Client: The target is the THUMP domain of the tRNA (guanine(6)-N2)-methyltransferase from Thermus thermophilus.

Its sequence is: EALGLRLAHHLVLFRARLLLSREDPLGALERAALALPWPELEGAGSFRVEARREGEHPFTSPEVERRVGEALHRAYGVPVDLKRPAVRVRVDVRGEEAFLGVQL

The starting binder is this nanobody: QVQLVESGGGMVQPGGSLRLSCAASGFIDDSDFMSWVRRAPGKGPEWVSVINDEIKFLSYADSVEGRFTISRDNAKNTLYLQMNSLKPEDTALYYCARSLDFGYRDFDYWGQGTQVTVSS

Structure prediction before any mutation:
């Protein structure tokens, strides 16, 4: 299943797949991220969201990173560190599909 | 406003299977996030799985990935959890729950739970 797939350059544990809403794709990503437990964030010193996109979208990778990062920061209280994060949350967007996970 | 009733629990040997059901009274929308949560003896709640049909969202806890399957039957207003290859560690009271918009941490409706016991 795609949720357990590990990729060659960095191992990413993808935990969820979704179809993005045409009306509010950033909101769909935010709600999906909040619907998942992130045990790596419990007690973490810092984190960041890293978004990768394939295809054309009405939003940018920084917009995804900000929207999901703010949501997880509010939910878990973990500071964001863009240079040396303890935890990297991944959001991969391909066309109308998105995958959420953690870089190992 | 919404009542959730779990059923299908029971006693089963390791390696066995069970299917849990969660019948909803009242309206459950495709846009709702519906979850299974379990509580083992002496432990706090552990999230198991979540589904949202509107965006085709499915996710499972690492401990059950590949063994459990969440699904919905909208015509029957019912949520299911198919549990295969059961282990003693799966012994718990299983609840279905509906998430508020801020995800798995805030549930506005809970069922009473159904007991699953896996014993060798």
């Amino acid at each position: 299943e795609a949720l357990g797939l590990r990729l060659a350059h960095h191992l990413v544990l993808f935990r969820a797949r979704l179809l993005l809403s045409r009306e509010d794709p950033l909101g769909a990503l935010e709600r999906a991220a909040l619907a998942l437990p992130w045990p790596e964030l419990e007690g973490a010193g810092s984190f960041r969201v890293e978004a990768r996109r394939e295809g054309e979208h009405p939003f940018t990778s920084p917009e995804v990173e900000r929207r999901v990062g703010e949501a997880l920061h509010r939910a878990y209280g973990v500071p964001v560190d863009l240079k040396r994060p303890a935890v990297r949350v991944r959001v991969d967007v391909r066309g109308e599909e998105a995958f959420l996970g953690v870089q190992l | 406003q919404v009542q959730l009733v779990e059923s299908g629990g029971g006693m089963v040997q390791p390696g066995g299977s069970l299917r849990l059901s969660c019948a909803a009274s009242g309206f459950i929308d495709d846009s709702d996030f519906m979850s299974w949560v379990r509580r083992a003896p002496g432990k706090g709640p552990e999230w198991v799985s979540v589904i949202n049909d509107e965006i085709k969202f499915l996710s499972y806890a690492d401990s059950v990935e590949g063994r459990f399957t969440i699904s919905r039957d909208n015509a029957k207003n019912t949520l299911y959890l198919q549990m295969n290859s059961l282990k003693p560690e799966d012994t718990a009271l299983y609840y279905c729950a509906r998430s508020l918009d801020f995800g798995y941490r805030d549930f506005d409706y809970w069922g009473q739970g159904t007991q699953v016991t896996v014993s060798s």

Where is the site?

Consultant: It spans a target strand from Leu13 to Leu19, a helical face from Ala28 to Ala35, and nearby residues including Leu36, Pro37 and Glu42. Numbering is sequential along each chain, without an antibody scheme. All structures and binding effects here are computed, not measured. We compare each mutant with the best design so far, called the reference.

Client: How does D29S, in CDR1, fare against the starting design?

Consultant: About equally, by prediction. The substitution removes a negative charge, but neither version has a reliable placement on the target. The start remains the reference.

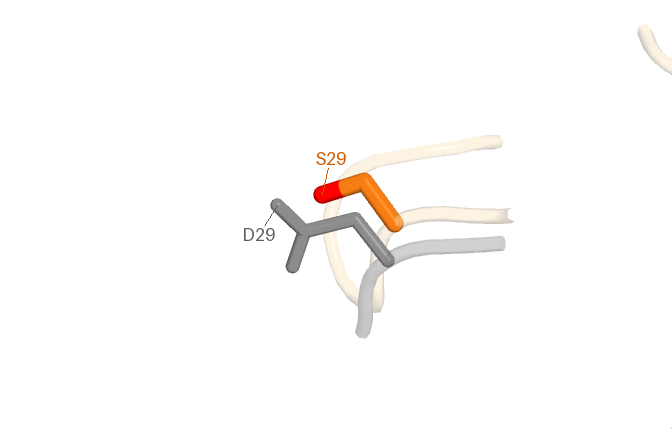
D29S, with no target residue near enough to draw; close-ups show old side chains in gray, new ones in orange and target residues in blue. Dashes in these pictures mark polar contacts in a single prediction; the text counts only contacts that most of the models share.

Client: Does L58T in CDR2, with F102A and R105G in CDR3, favour binding or disfavour it?

Consultant: The set is predicted to disfavour it. All three side chains shrink, but without a dependable pose I cannot tie the loss to any contact.

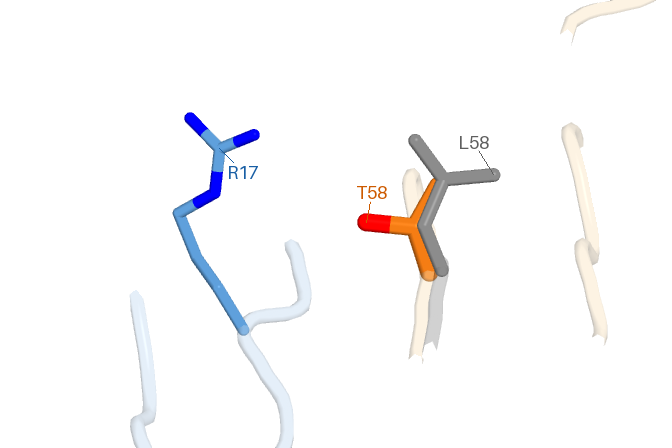
L58T beside target Arg17.

Client: What is your verdict on K56W and S59Q in CDR2, plus F102W?

Consultant: Unfavourable; predicted binding goes down. The loops take on two bulky tryptophans, and how they meet the target stays uncertain.

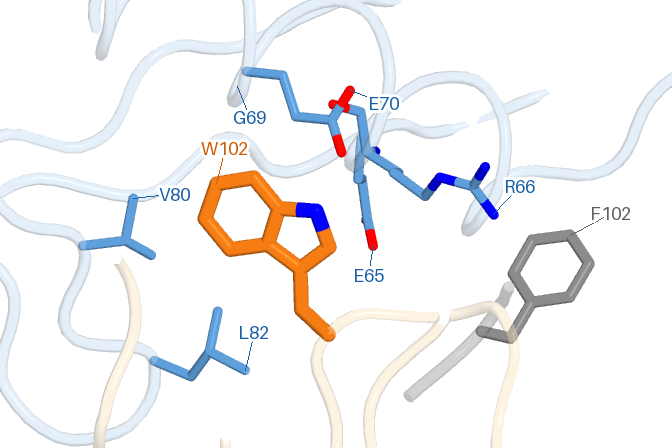
F102W with target Glu65, Arg66, Gly69, Glu70, Val80 and Leu82, the old binder overlaid on the new pose.

Client: Does F33Q, in CDR1, gain or lose affinity?

Consultant: It loses predicted affinity. Trading an aromatic ring for a polar amide may remove useful hydrophobic surface, though no trustworthy pose confirms that.

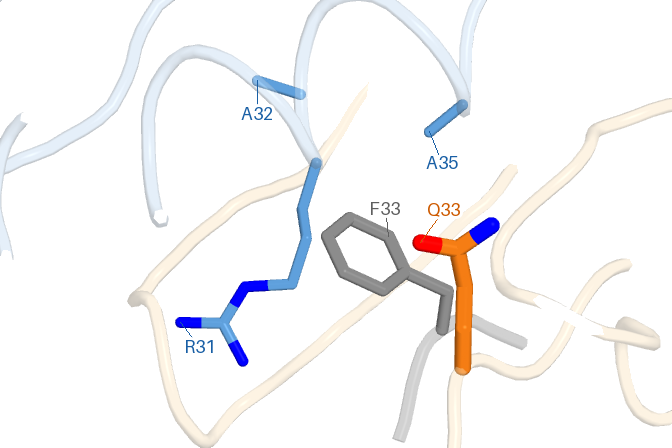
F33Q near target Arg31, Ala32 and Ala35.

Client: How does F33D fare alongside I55M and S59V in CDR2?

Consultant: It is expected to fare worse. Binder position 33 again loses its ring, now for a charge, but three substitutions and an unsettled pose leave the cause open.

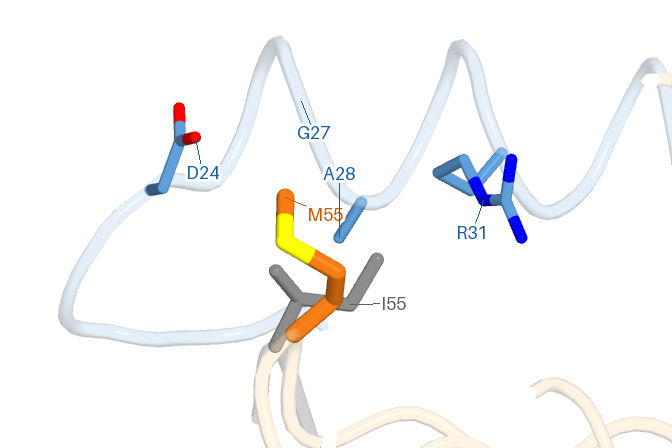
I55M with target Asp24, Gly27, Ala28 and Arg31, the old binder overlaid on the new pose.

Client: Does V50L, in CDR2, favour binding?

Consultant: It seems neither to help nor to hurt predicted binding. A slightly larger hydrophobic side chain leaves the placement unresolved.

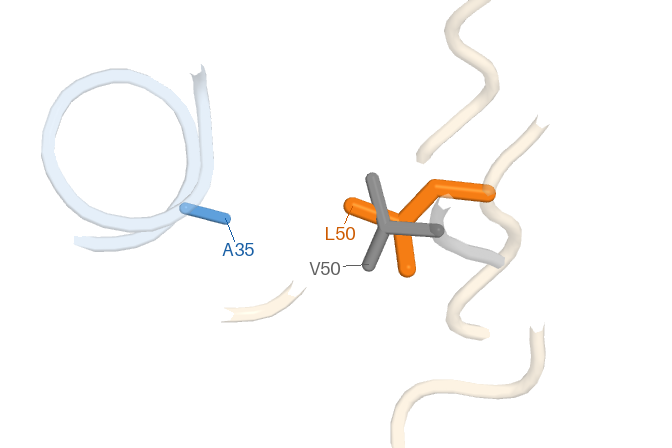
V50L near target Ala35.

Client: Your verdict on F57Q and S59Q in CDR2, with Y104M in CDR3?

Consultant: Unfavourable; computed binding falls. Two aromatic rings disappear, but there are no reliable contacts to explain the result.

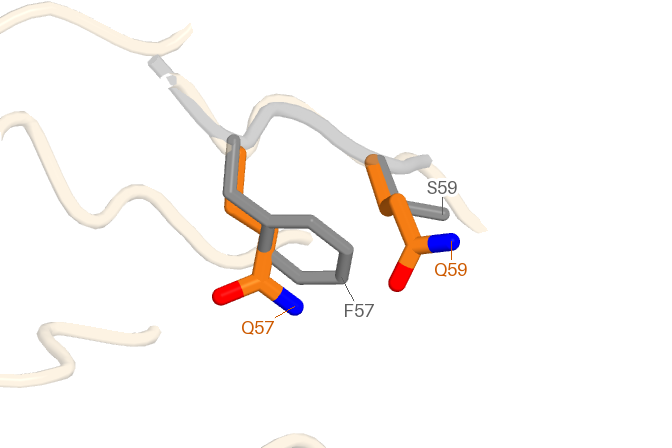
F57Q and S59Q, the old binder overlaid on the new pose, with no target residue in drawing range.

Client: Does the CDR3 mutant G103I, Y104I, R105M gain or lose affinity?

Consultant: It is predicted to lose affinity. This run of hydrophobic side chains yields no convincing pose, and the reference is still the starting design.

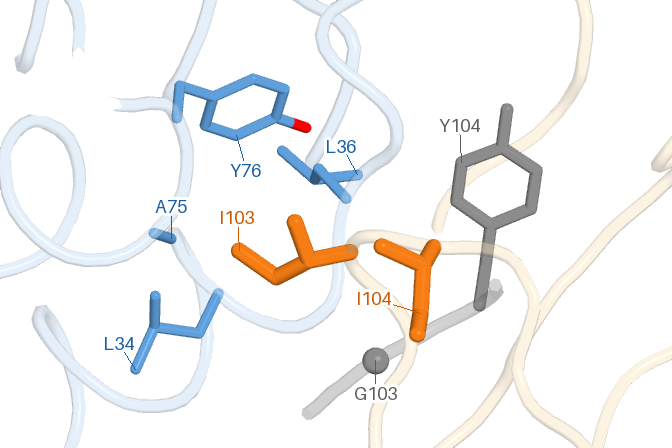
G103I and Y104I with target Leu34, Leu36, Ala75 and Tyr76, the old binder overlaid on the new pose.

Client: How does F102G fare by itself?

Consultant: Far better in the prediction, and it becomes the reference. The binder now has a well-defined pose, with a backbone hydrogen bond joining its Gly102 to the backbone of target Ala35. The phenyl ring may obstruct CDR3's approach to the helix, or glycine may permit a bend that other residues resist. Alanine and tryptophan appear here only alongside other substitutions, so they cannot settle which.

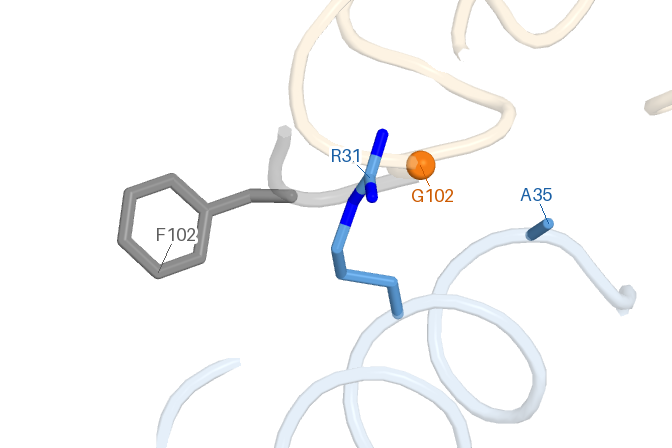
F102G with target Arg31 and Ala35, the old binder overlaid on the new pose.

Client: Do S31Y, K56L and G103L, one in each CDR, favour binding?

Consultant: They disfavour it, as modelled. Binder Tyr31 rests against target Arg31, replacing a hydrogen bond from the Ser31 backbone. Binder Leu56 meets target Leu19 as the lysine does, and Leu103 turns a glancing touch on target Leu34 into packing. Binder Glu54 even gains a salt bridge to target Arg31, so the contacts do not readily explain the decline.

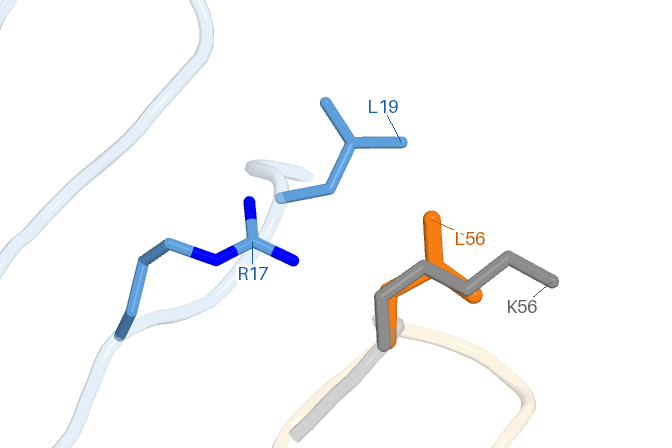
K56L beside target Arg17 and Leu19.

Client: What verdict would you give S59E?

Consultant: Unfavourable; expected binding drops. Binder Ser59 hydrogen-bonds to the backbone of target Arg15, whereas glutamate lies against target Ala16 and Leu36, probably a poor, nonpolar home for a charge. Binder Phe57 also loses its hold on target Leu18 and Ala35.

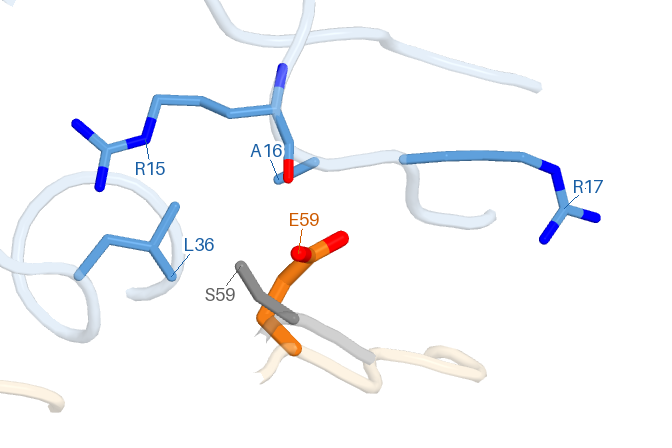
S59E among target Arg15, Ala16, Arg17 and Leu36.

Client: Does F57L, with S99L and G103R in CDR3, gain or lose affinity?

Consultant: It gains a great deal of predicted affinity, and all three join F102G in the reference. Binder Leu57 keeps the phenylalanine's contacts with target Leu18 and Ala32 but gives up Ala16, Ala35 and Leu36. Binder Leu99 covers target Ala35, where serine has no steady partner, and Arg103 lies against target Leu34, which glycine only grazes.

Elsewhere, binder Glu54 pairs with target Arg31 and binder Ile55 reaches target Ala28 and Ala32, while binder Phe33 leaves Ala32. The loops plausibly fit the helix better, but no single substitution can take the credit.

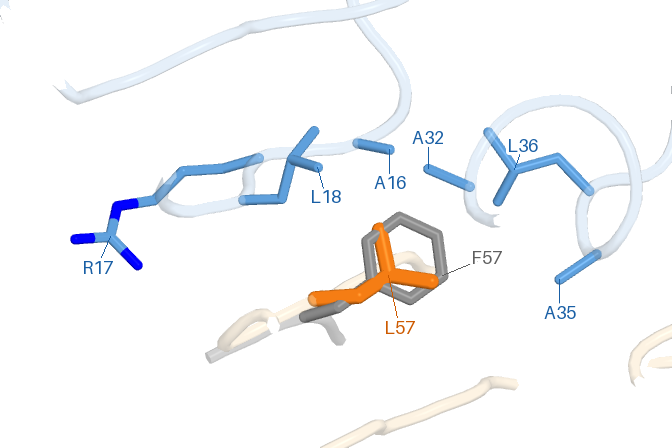
F57L with target Ala16, Arg17, Leu18, Ala32, Ala35 and Leu36.

Client: How does S59Y fare against that reference?

Consultant: It is predicted to fare better, and is carried forward. Serine touches target Ala16 and hydrogen-bonds to the Arg15 backbone; tyrosine spreads across target Arg15, Ala16, Leu36 and Pro37. Binder Tyr60 now bonds backbone to backbone with Arg15. The ring appears to suit this largely nonpolar patch where glutamate does not, even though binder Asp62 ends up near the similarly charged target Glu40.

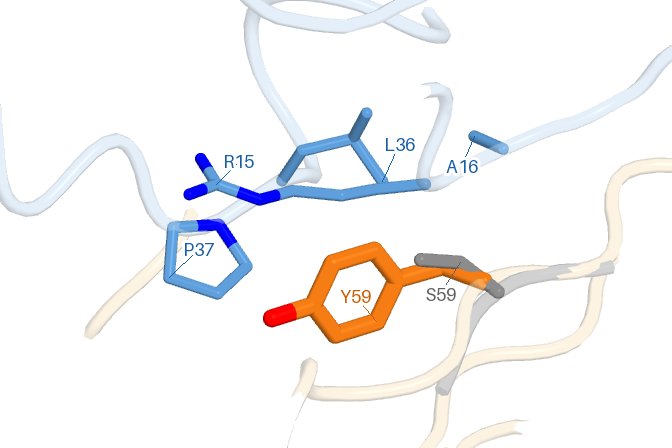
S59Y with target Arg15, Ala16, Leu36 and Pro37.

Client: Do the reversions L57F and Y59S, together with R105G, favour binding?

Consultant: They disfavour predicted binding. Binder Phe57 regains target Ala16 and Leu36, but Ser59 keeps only Ala16 from the tyrosine's patch. Salt bridges vanish between binder Arg105 and target Glu42, and between binder Asp62 and target Arg15. Losing the tyrosine probably contributes, given its benefit alone.

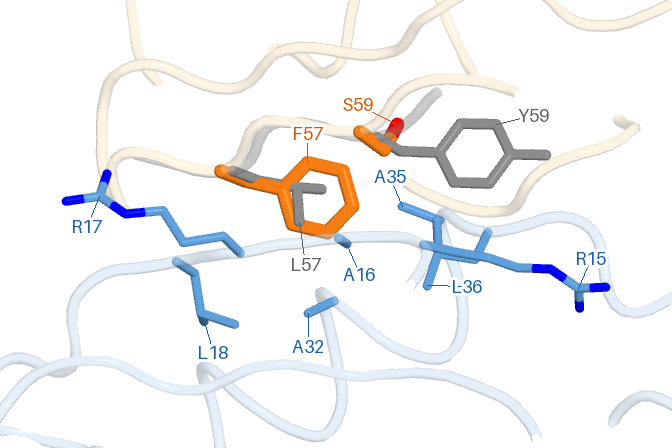
L57F and Y59S with target Arg15, Ala16, Arg17, Leu18, Ala32, Ala35 and Leu36.

Client: And the verdict on K56M?

Consultant: Slightly unfavourable; modelled binding dips. Methionine still leans on target Leu19, but the hydrogen bond from this position's backbone to target Arg17 goes, as does binder Ile55's contact with target Leu18. That suggests a small shift of CDR2 along the strand.

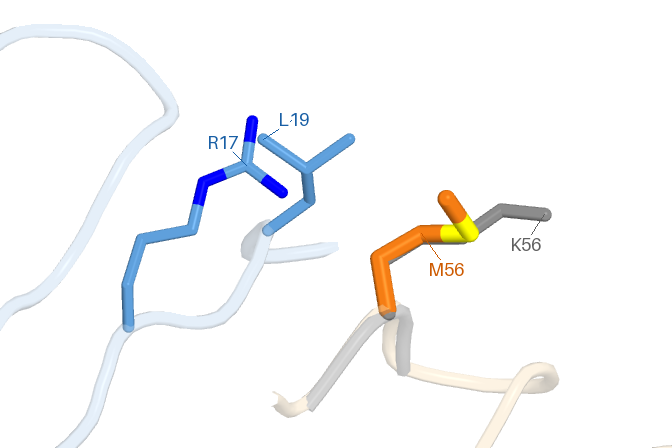
K56M beside target Arg17 and Leu19.

Client: Does Y104I alone gain or lose affinity?

Consultant: It loses computed affinity. Both residues bond backbone to backbone with target Leu34 and contact Ala35, Leu36 and Pro37, so the partners do not explain it. Perhaps a flat ring covers that surface better than a short, branched chain.

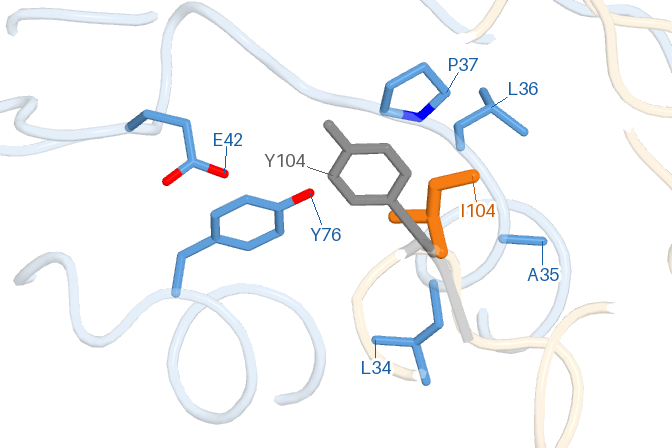
Y104I with target Leu34, Ala35, Leu36, Pro37, Glu42 and Tyr76.

Client: How does R105N fare?

Consultant: About equally in the prediction, so the reference stands. The salt bridge to target Glu42 disappears and asparagine finds no lasting partner, but binder Tyr104 gains a hydrogen bond to Glu42. Either that compensates, or the bridge is worth little, as is common for exposed ion pairs.

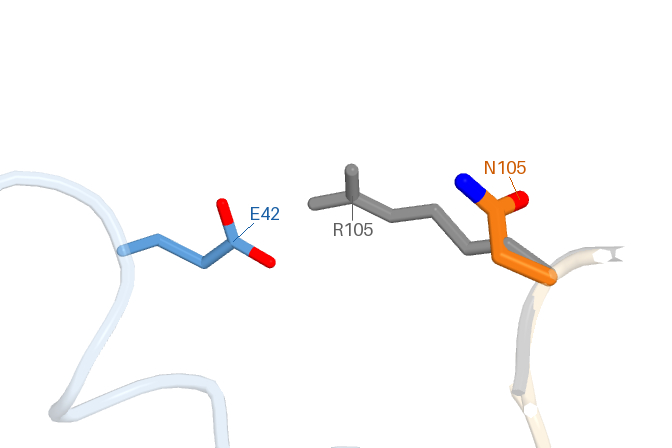
R105N near target Glu42.

Client: Does I55L favour binding or disfavour it?

Consultant: Neither, the prediction suggests, and isoleucine stays. Leucine preserves the backbone pairing with target Leu19 while its side chain moves from target Leu18 and Ala32 to Ala28, apparently an even hydrophobic trade.

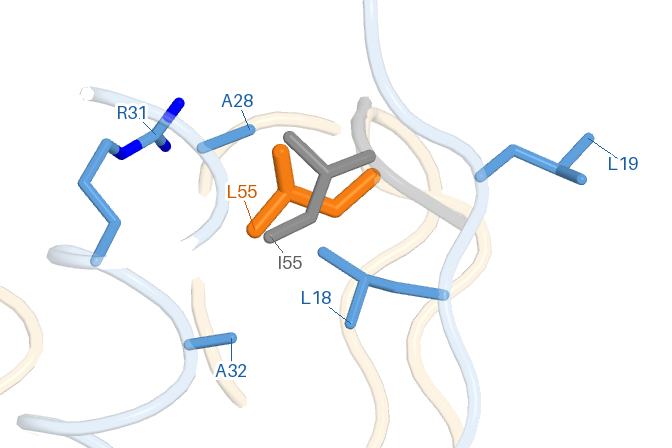
I55L with target Leu18, Leu19, Ala28, Arg31 and Ala32.

Client: What verdict does K56W get on its own?

Consultant: Unfavourable; predicted binding goes down. Like lysine, tryptophan touches target Leu19 and bonds through its backbone to target Arg17, so lost contacts are not the explanation. With methionine also falling short, I infer that this position prefers a flexible chain with a charged tip.

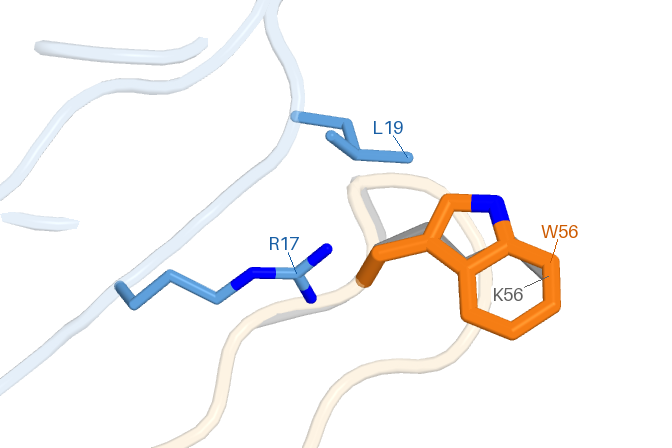
K56W beside target Arg17 and Leu19.

Client: Which design is best overall?

Consultant: The one carrying F57L, S59Y, S99L, F102G and G103R. It is predicted to bind far better than the start, with a confidently modelled interface.

Its sequence is: QVQLVESGGGMVQPGGSLRLSCAASGFIDDSDFMSWVRRAPGKGPEWVSVINDEIKLLYYADSVEGRFTISRDNAKNTLYLQMNSLKPEDTALYYCARLLDGRYRDFDYWGQGTQVTVSS

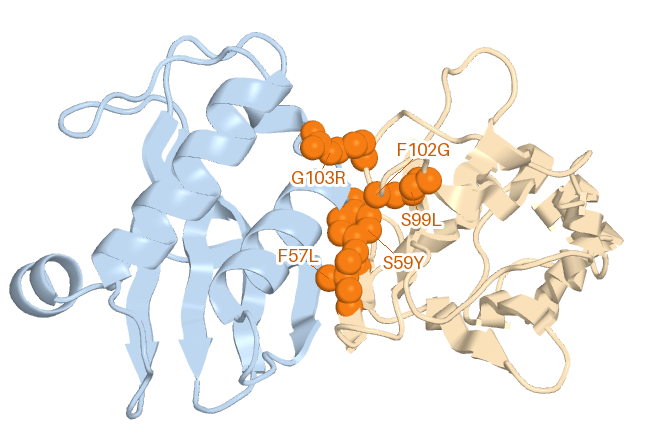
The final complex, with the target in pale blue, the binder in pale orange and side chains that differ from the start as orange spheres.

Client: What does this target want from a binder?

Consultant: The predictions favour a binder that runs along the target strand, with the backbones of its Ile55, Leu58 and Tyr60 bonded to target Leu19, Arg17 and Arg15 respectively. Between strand and helix, they favour isoleucine or leucine at binder position 55 and tyrosine at 59, with lysine kept at 56.

Against the helix and adjoining loop, they favour glycine at binder position 102, tyrosine at 104 and probably phenylalanine at 33, which meets target Arg31 and Ala35. Binder Leu57, Leu99 and Arg103 are supported as a set. Salt bridges link binder Glu54 to target Arg31 and binder Asp62 to target Arg15, though neither is tested alone, while the one from binder Arg105 looks replaceable.

The predictions argue against phenylalanine at binder position 102, glutamate at 59, hydrophobic replacements at 56, and giving up the rings at 33 and 104. Extra contacts alone do not assure better predicted binding.